Minibinder design against a DUF1482 family protein from Enterobacterales

Target sequence: MISMFVLVGSLCLTNQEGQNVCRPEALLTFENAELCASGMNNVINGKLSRREPALSAKEIIEKYHLRCTEAPMVTEGELQHELK

Starting binder, 72 residues: SEEEEWIKLFILVININRVEDPKKKEEFAKKLVKKLKKFMKEYGISIDEMIRKVAGHIDPELAELLRKLLKQ

Predicted starting complex, target first:
Amino acid sequence: MISMFVLVGSLCLTNQEGQNVCRPEALLTFENAELCASGMNNVINGKLSRREPALSAKEIIEKYHLRCTEAPMVTEGELQHELK
Amino acid sequence: SEEEEWIKLFILVININRVEDPKKKEEFAKKLVKKLKKFMKEYGISIDEMIRKVAGHIDPELAELLRKLLKQ
């Protein structure tokens, strides 16, 4: 089985009522788990560190619920079945 | 949960994007849109936000097809 890996996180926005709403997002996709782990570190040390200068890497992972998730590559037949 | 349902839908999106036959890709996209509409209704997600969540991960042509189908 061949899979891609997806770096998933929760991005939070303040709505018009002032509520902080967090929703899952696919941030980036990678060809394997090792690239996804490296990509997670790059996002943590780059954009998210600048957005959260007071948080450690561990705190950023926990706040944004960062993880690499396997995304199986499926056949057209499997797509047909899943999309019924 | 919202995250679990989103991940399942996203896996379908990226797999549909890899389909080479344009006619089959459109057929799969129509079926995916039915699932996307249910997800959007359940979690209060607009068409614009749904497209934003997927557009950076697929071909622009597929993103536009999904937007057109979601408006129907």
């Amino acid at each position: 089985m061949i899979s891609m890996f997806v770096l998933v996180g929760s991005l939070c926005l303040t709505n018009q009522e002032g509520q902080n709403v967090c929703r899952p997002e696919a941030l980036l996709t990678f060809e394997n788990a090792e690239l996804c782990a490296s990509g997670m570190n790059n996002v943590i040390n780059g954009k998210l560190s600048r957005r959260e200068p007071a948080l450690s890497a561990k705190e950023i992972i926990e706040k944004y619920h960062l993880r690499c998730t396997e995304a199986p590559m499926v056949t057209e037949g499997e797509l047909q079945h899943e999309l019924k | 949960s919202e995250e679990e349902e989103w991940i399942k839908l996203f896996i379908l999106v990226i797999n549909i994007n890899r389909v080479e036959d344009p006619k089959k890709k459109e057929e799969f996209a129509k079926k995916l849109v039915k699932k996307l509409k249910k997800f959007m209704k359940e979690y209060g997600i607009s068409i614009d936000e749904m497209i934003r969540k997927v557009a950076g991960h697929i071909d622009p042509e597929l993103a536009e097809l999904l937007r057109k189908l979601l408006k129907q």

The site combined target strands, including V6, R23 to T29 and R67 to P72, with a loop and a helix bearing E76, L79 and L83. The binder's first helix spanned both regions, its second met the target helix, and its third lay beside target P24 to A26. All structures and outcomes were computed by a model, not measured. Each round made substitutions in the binder and was compared with the baseline, the best design up to then.

Round 1. F10M/N15S changed two first-helix residues: F10 had rested on target V6, A26 and T29, and N15 had hydrogen-bonded to the backbone of target P72 and V74. The model found the variant far less likely to bind. M10 reached only A26 and S15 lost the bond to P72; either loss could have been responsible.

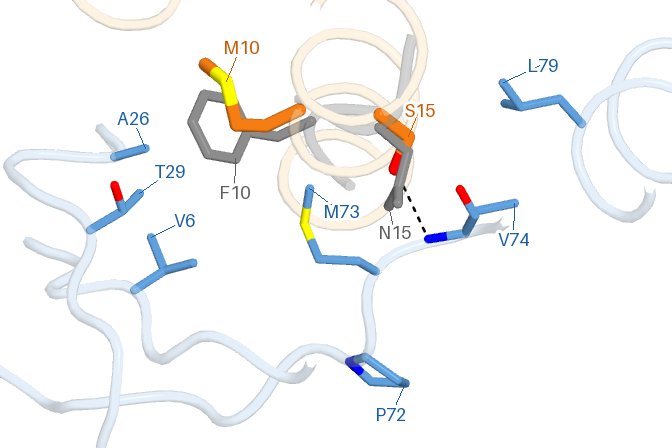
F10M/N15S near target V6, A26, T29, P72 and V74, with old side chains gray, new ones orange and target residues blue. Throughout, dashed lines are the polar contacts of just the one model drawn; the discussion ignores those that don't recur across predictions.

Round 2. E2Q/F10L again replaced the ring at position 10, along with binder E2, which had formed a salt bridge with target R23 and touched P24. Predicted binding became much less likely. Q2 held no steady contact, L10 only grazed the ring's former partners, and binder R52 lost its salt bridge to target E25. Both the missing charge and the smaller side chain may have contributed.

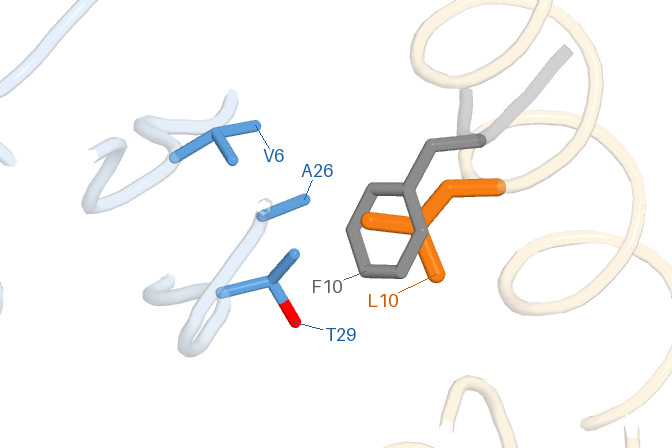
F10L beside target V6, A26 and T29.

Round 3. E2L/F28I removed the same acid and the second-helix ring that had lain against target E76, L79, Q80 and L83. By the model, this design was far less likely to bind. It could not be placed on the target with confidence, so no contacts were available to explain the result.

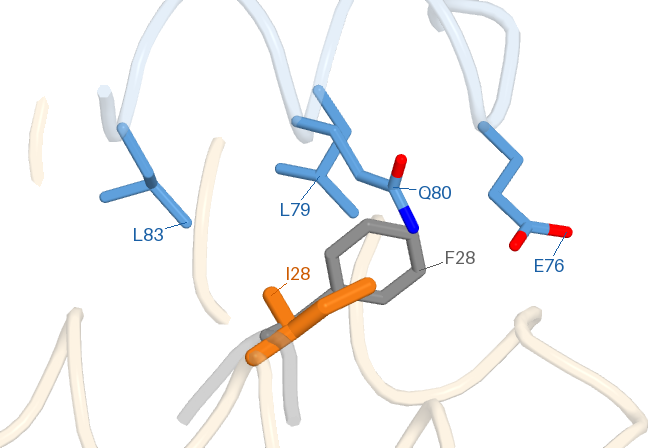
F28I with target E76, L79, Q80 and L83.

Round 4. I7F/F28K enlarged a residue that had touched target T69 and put a charge against the target helix. Binding was less likely in the model. F7 added target V6 and V8, while K28 formed a salt bridge with target E76 and a hydrogen bond to Q80. However, binder L12 and L32 both lost target L83, suggesting that the new contacts did not repay the disturbed nonpolar packing.

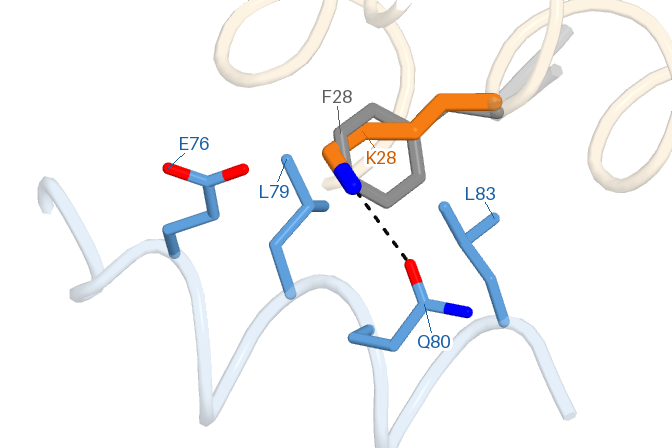
F28K among target E76, L79, Q80 and L83.

Round 5. E2G alone removed the side chain that had met target R23 and P24. The modelled likelihood of binding fell sharply. G2 made no lasting contact, and packing shifted along the first helix. Every variant lacking E2 had fared badly, which pointed to its salt bridge as an anchor, although glycine may also have loosened the helix.

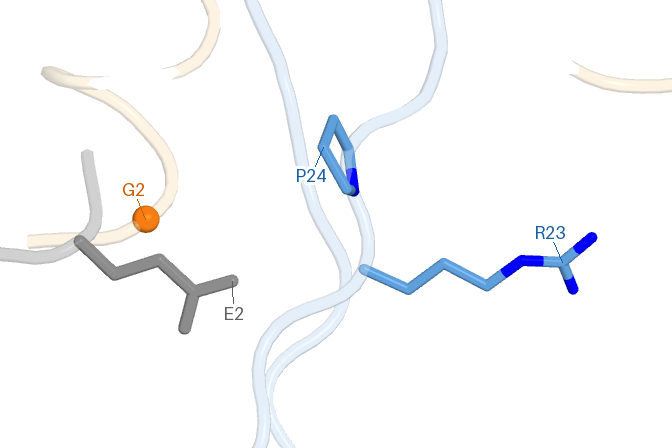
E2G next to target R23 and P24.

Round 6. I11G/E42K replaced I11, which had sat on target A71 and P72, and E42, which had no steady target partner. The pair left the binder far less likely to bind, by the model. Neither new residue engaged the target, and binder I14 lost target M73. Stripping a nonpolar side chain from mid-helix seemed the likelier cause, though it was not tested alone.

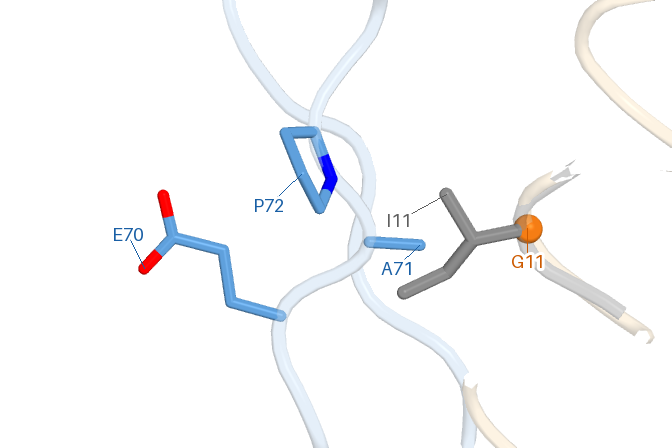
I11G near target E70, A71 and P72.

Round 7. E3M replaced an acid that had touched target P24 and paired with target R67. The model rated the design more likely to bind, and it became the baseline. M3 lay against target V8, G9 and P24, binder I7 gained V8, and binder E4 took over the salt bridge to R67. Removing an acid from this largely nonpolar patch probably helped, especially with a neighbour preserving the charge pair.

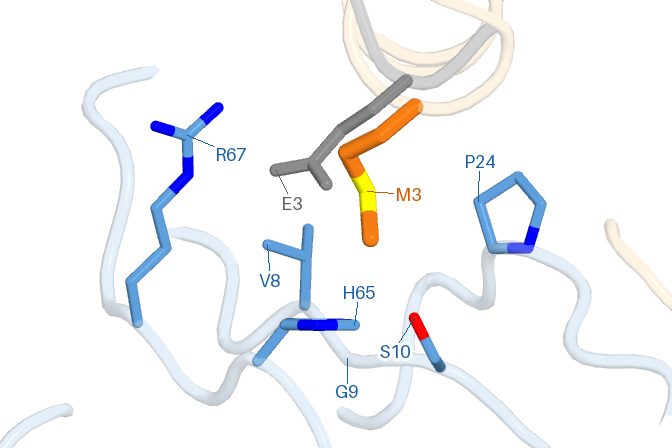
E3M with target V8, G9, P24 and R67.

Round 8. W6F/K31M altered W6, then against target P24 and E25, and K31, against target L83. Binding was predicted to be more likely, so both joined E3M in the baseline. Each kept its contacts, with F6 adding target A26 and M31 adding target K84. The smaller ring may have fitted the strand better, and methionine may have suited the leucine, but their effects were not separated.

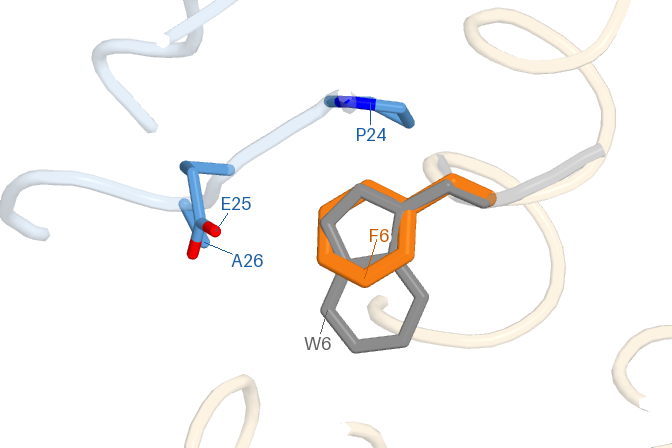
W6F beside target P24, E25 and A26.

Round 9. K24R exchanged the base that had paired with target E76. The predicted chance of binding was about the same, and the baseline kept K24. R24 retained the salt bridge and added a hydrogen bond to target Q80, so either positive side chain apparently sufficed.

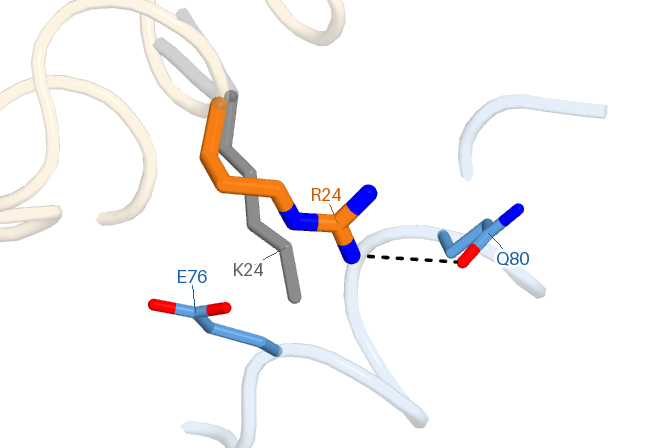
K24R near target E76 and Q80.

Round 10. I16E put an acid where isoleucine had contacted target L79 and L83. The model judged binding far less likely. The binder adopted a different pose, with E16 against target N42, V43 and G46. The cost of burying a charge against two leucines probably disfavored the original arrangement.

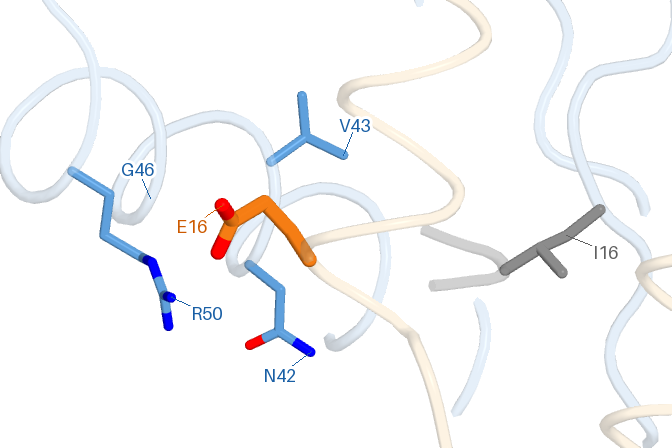
I16E near target N42, V43, G46 and R50, with the old binder laid onto the new pose.

Round 11. F10L, now on its own, replaced the ring spanning target V6, A26 and T29. This made the design less likely to bind, according to the model. L10 kept V6 and A26 but lost T29, which gained a hydrogen bond from binder H57. Like methionine earlier, leucine seemed unable to cover the strands as broadly as phenylalanine.

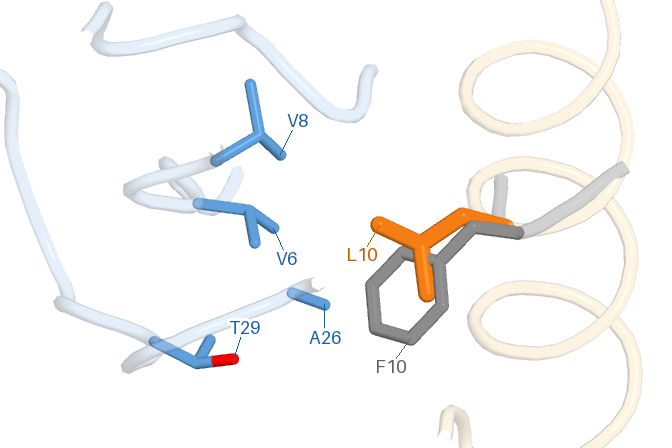
F10L with target V6, V8, A26 and T29.

Round 12. F39Y added a hydroxyl to a second-helix residue without a steady target contact. Modelled binding was about as likely as before, and the substitution was not kept. Y39 only brushed target P24, probably too lightly to matter.

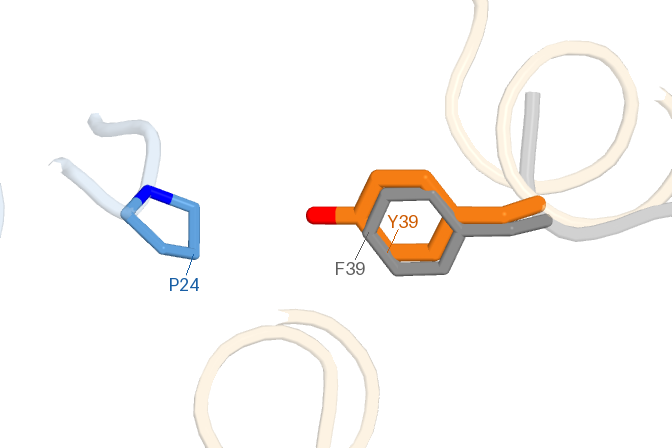
F39Y beside target P24.

Round 13. I11L/N15R changed the residue on target A71 and P72 and the asparagine bonded to the backbone of P72 and V74. The result was a large drop in the predicted likelihood of binding. L11 lost P72, and R15 lost the V74 hydrogen bond while gaining a salt bridge to target E82. As with serine, only part of asparagine's backbone pairing survived, a plausible cause alongside the altered shape at position 11.

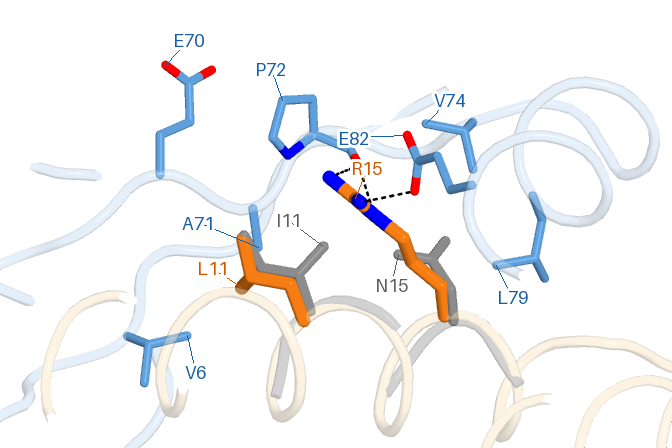
I11L/N15R among target A71, P72, V74, L79 and E82.

Round 14. K68R changed a fourth-helix residue that had not engaged the target. The model saw essentially no difference in the chance of binding, and the baseline stood. R68 also stayed clear of the target, which likely explained the result.

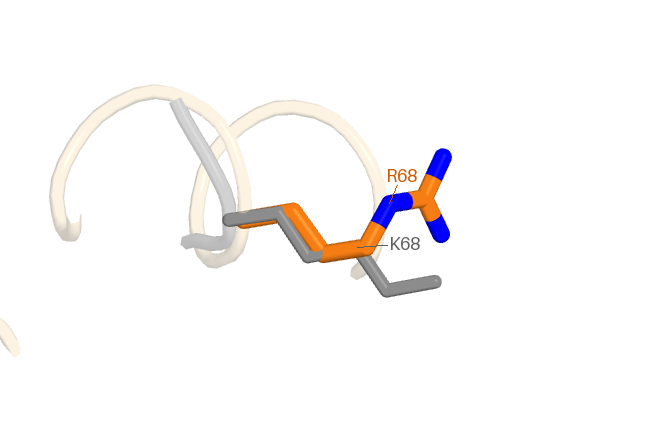
K68R, with no target residue close enough to be drawn.

Round 15. I16V shortened the side chain lying on target L79 and L83. The variant was about equally likely to bind in the model and was not carried forward. V16 retained only L79. Set against I16E, this suggested that nonpolar character mattered more here than reach.

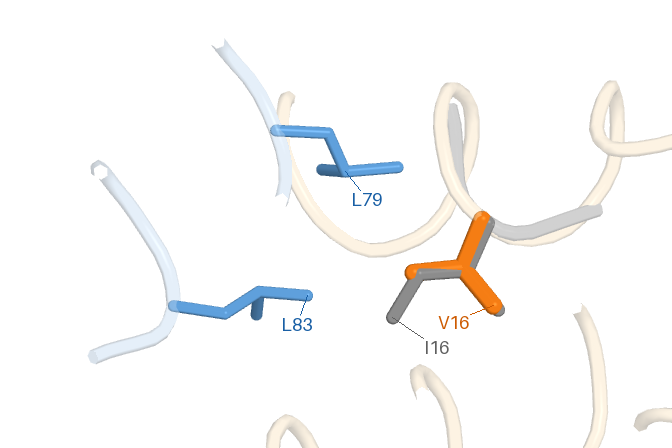
I16V next to target L79 and L83.

Round 16. K24R/I45V revisited the partner of target E76 and trimmed a loop residue that had grazed target R23. Predicted binding was no more or less likely, leaving the baseline in place. R24 kept the salt bridge and V45 still skimmed R23, consistent with two conservative exchanges.

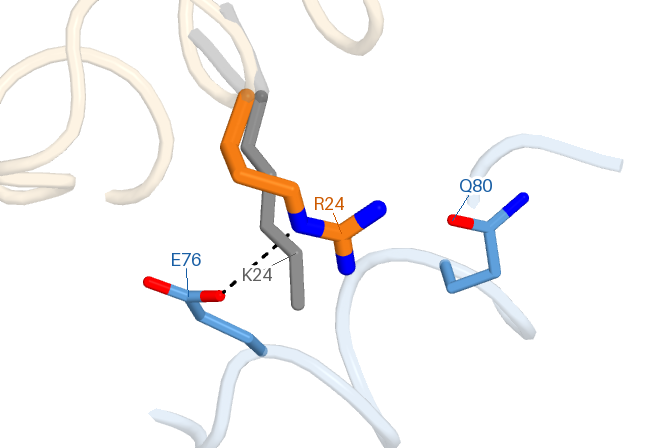
K24R with target E76 and Q80.

Round 17. F28Y/H57F modified the ring on the target helix and replaced H57, which had touched target A26 and hydrogen-bonded to its backbone. By the model, the design became less likely to bind. Y28 added hydrogen bonds to target E76 and Q80, and F57 spread across target A26 to T29. Yet the backbone bond disappeared and binder F10 lost T29, losses that may have outweighed the gains.

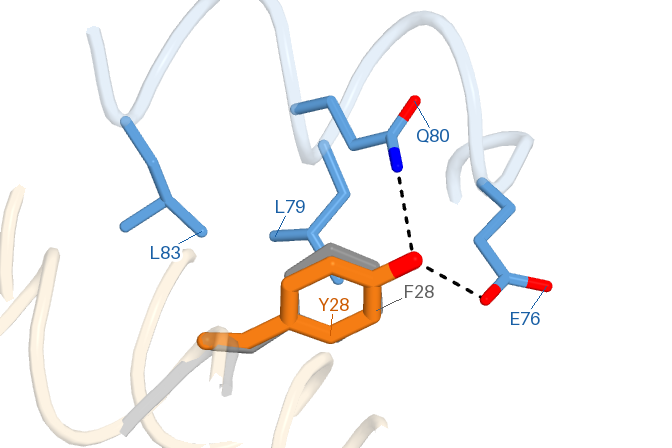
F28Y among target E76, L79, Q80 and L83.

Round 18. M3R/F6Y replaced M3, on target V8, G9 and P24, and F6, on target P24 to A26. The computed likelihood of binding held roughly steady, and neither substitution was adopted. R3 gave up V8 and G9 but hydrogen-bonded to the backbone of target H65, while Y6 bonded to that of A26. The new bonds may have offset the lost packing.

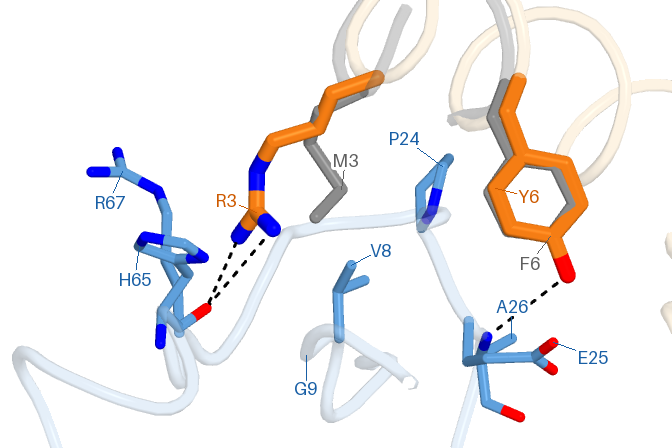
M3R/F6Y near target V8, G9, P24, A26 and H65.

The best design was the baseline from round 8, carrying E3M/W6F/K31M. The model placed it confidently and found it far more likely to bind than the starting binder.

Final binder: SEMEEFIKLFILVININRVEDPKKKEEFAKMLVKKLKKFMKEYGISIDEMIRKVAGHIDPELAELLRKLLKQ

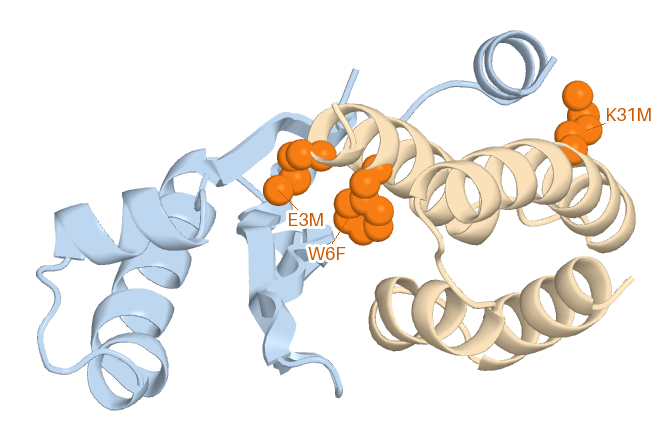
The whole final complex, with the target pale blue, the binder pale orange and the E3M/W6F/K31M side chains as orange spheres.

Overall, the predictions favored a first helix with nonpolar packing between polar anchors. The clearest preferences, from single substitutions, were an acid at binder position 2 for target R23, methionine over glutamate at 3, phenylalanine at 10 across the strands, and isoleucine or valine at 16 against target L79. Paired substitutions gave less direct support to binder F6 and I11 on the strands, F28 and M31 around target L83, and N15 and H57 as partners for the target backbone. Either lysine or arginine served at binder position 24, opposite target E76. The predictions argued against glycine at first-helix contacts, an acid facing the target's L79 and L83, and trading backbone hydrogen bonds or nonpolar packing for extra polar contacts with the target helix.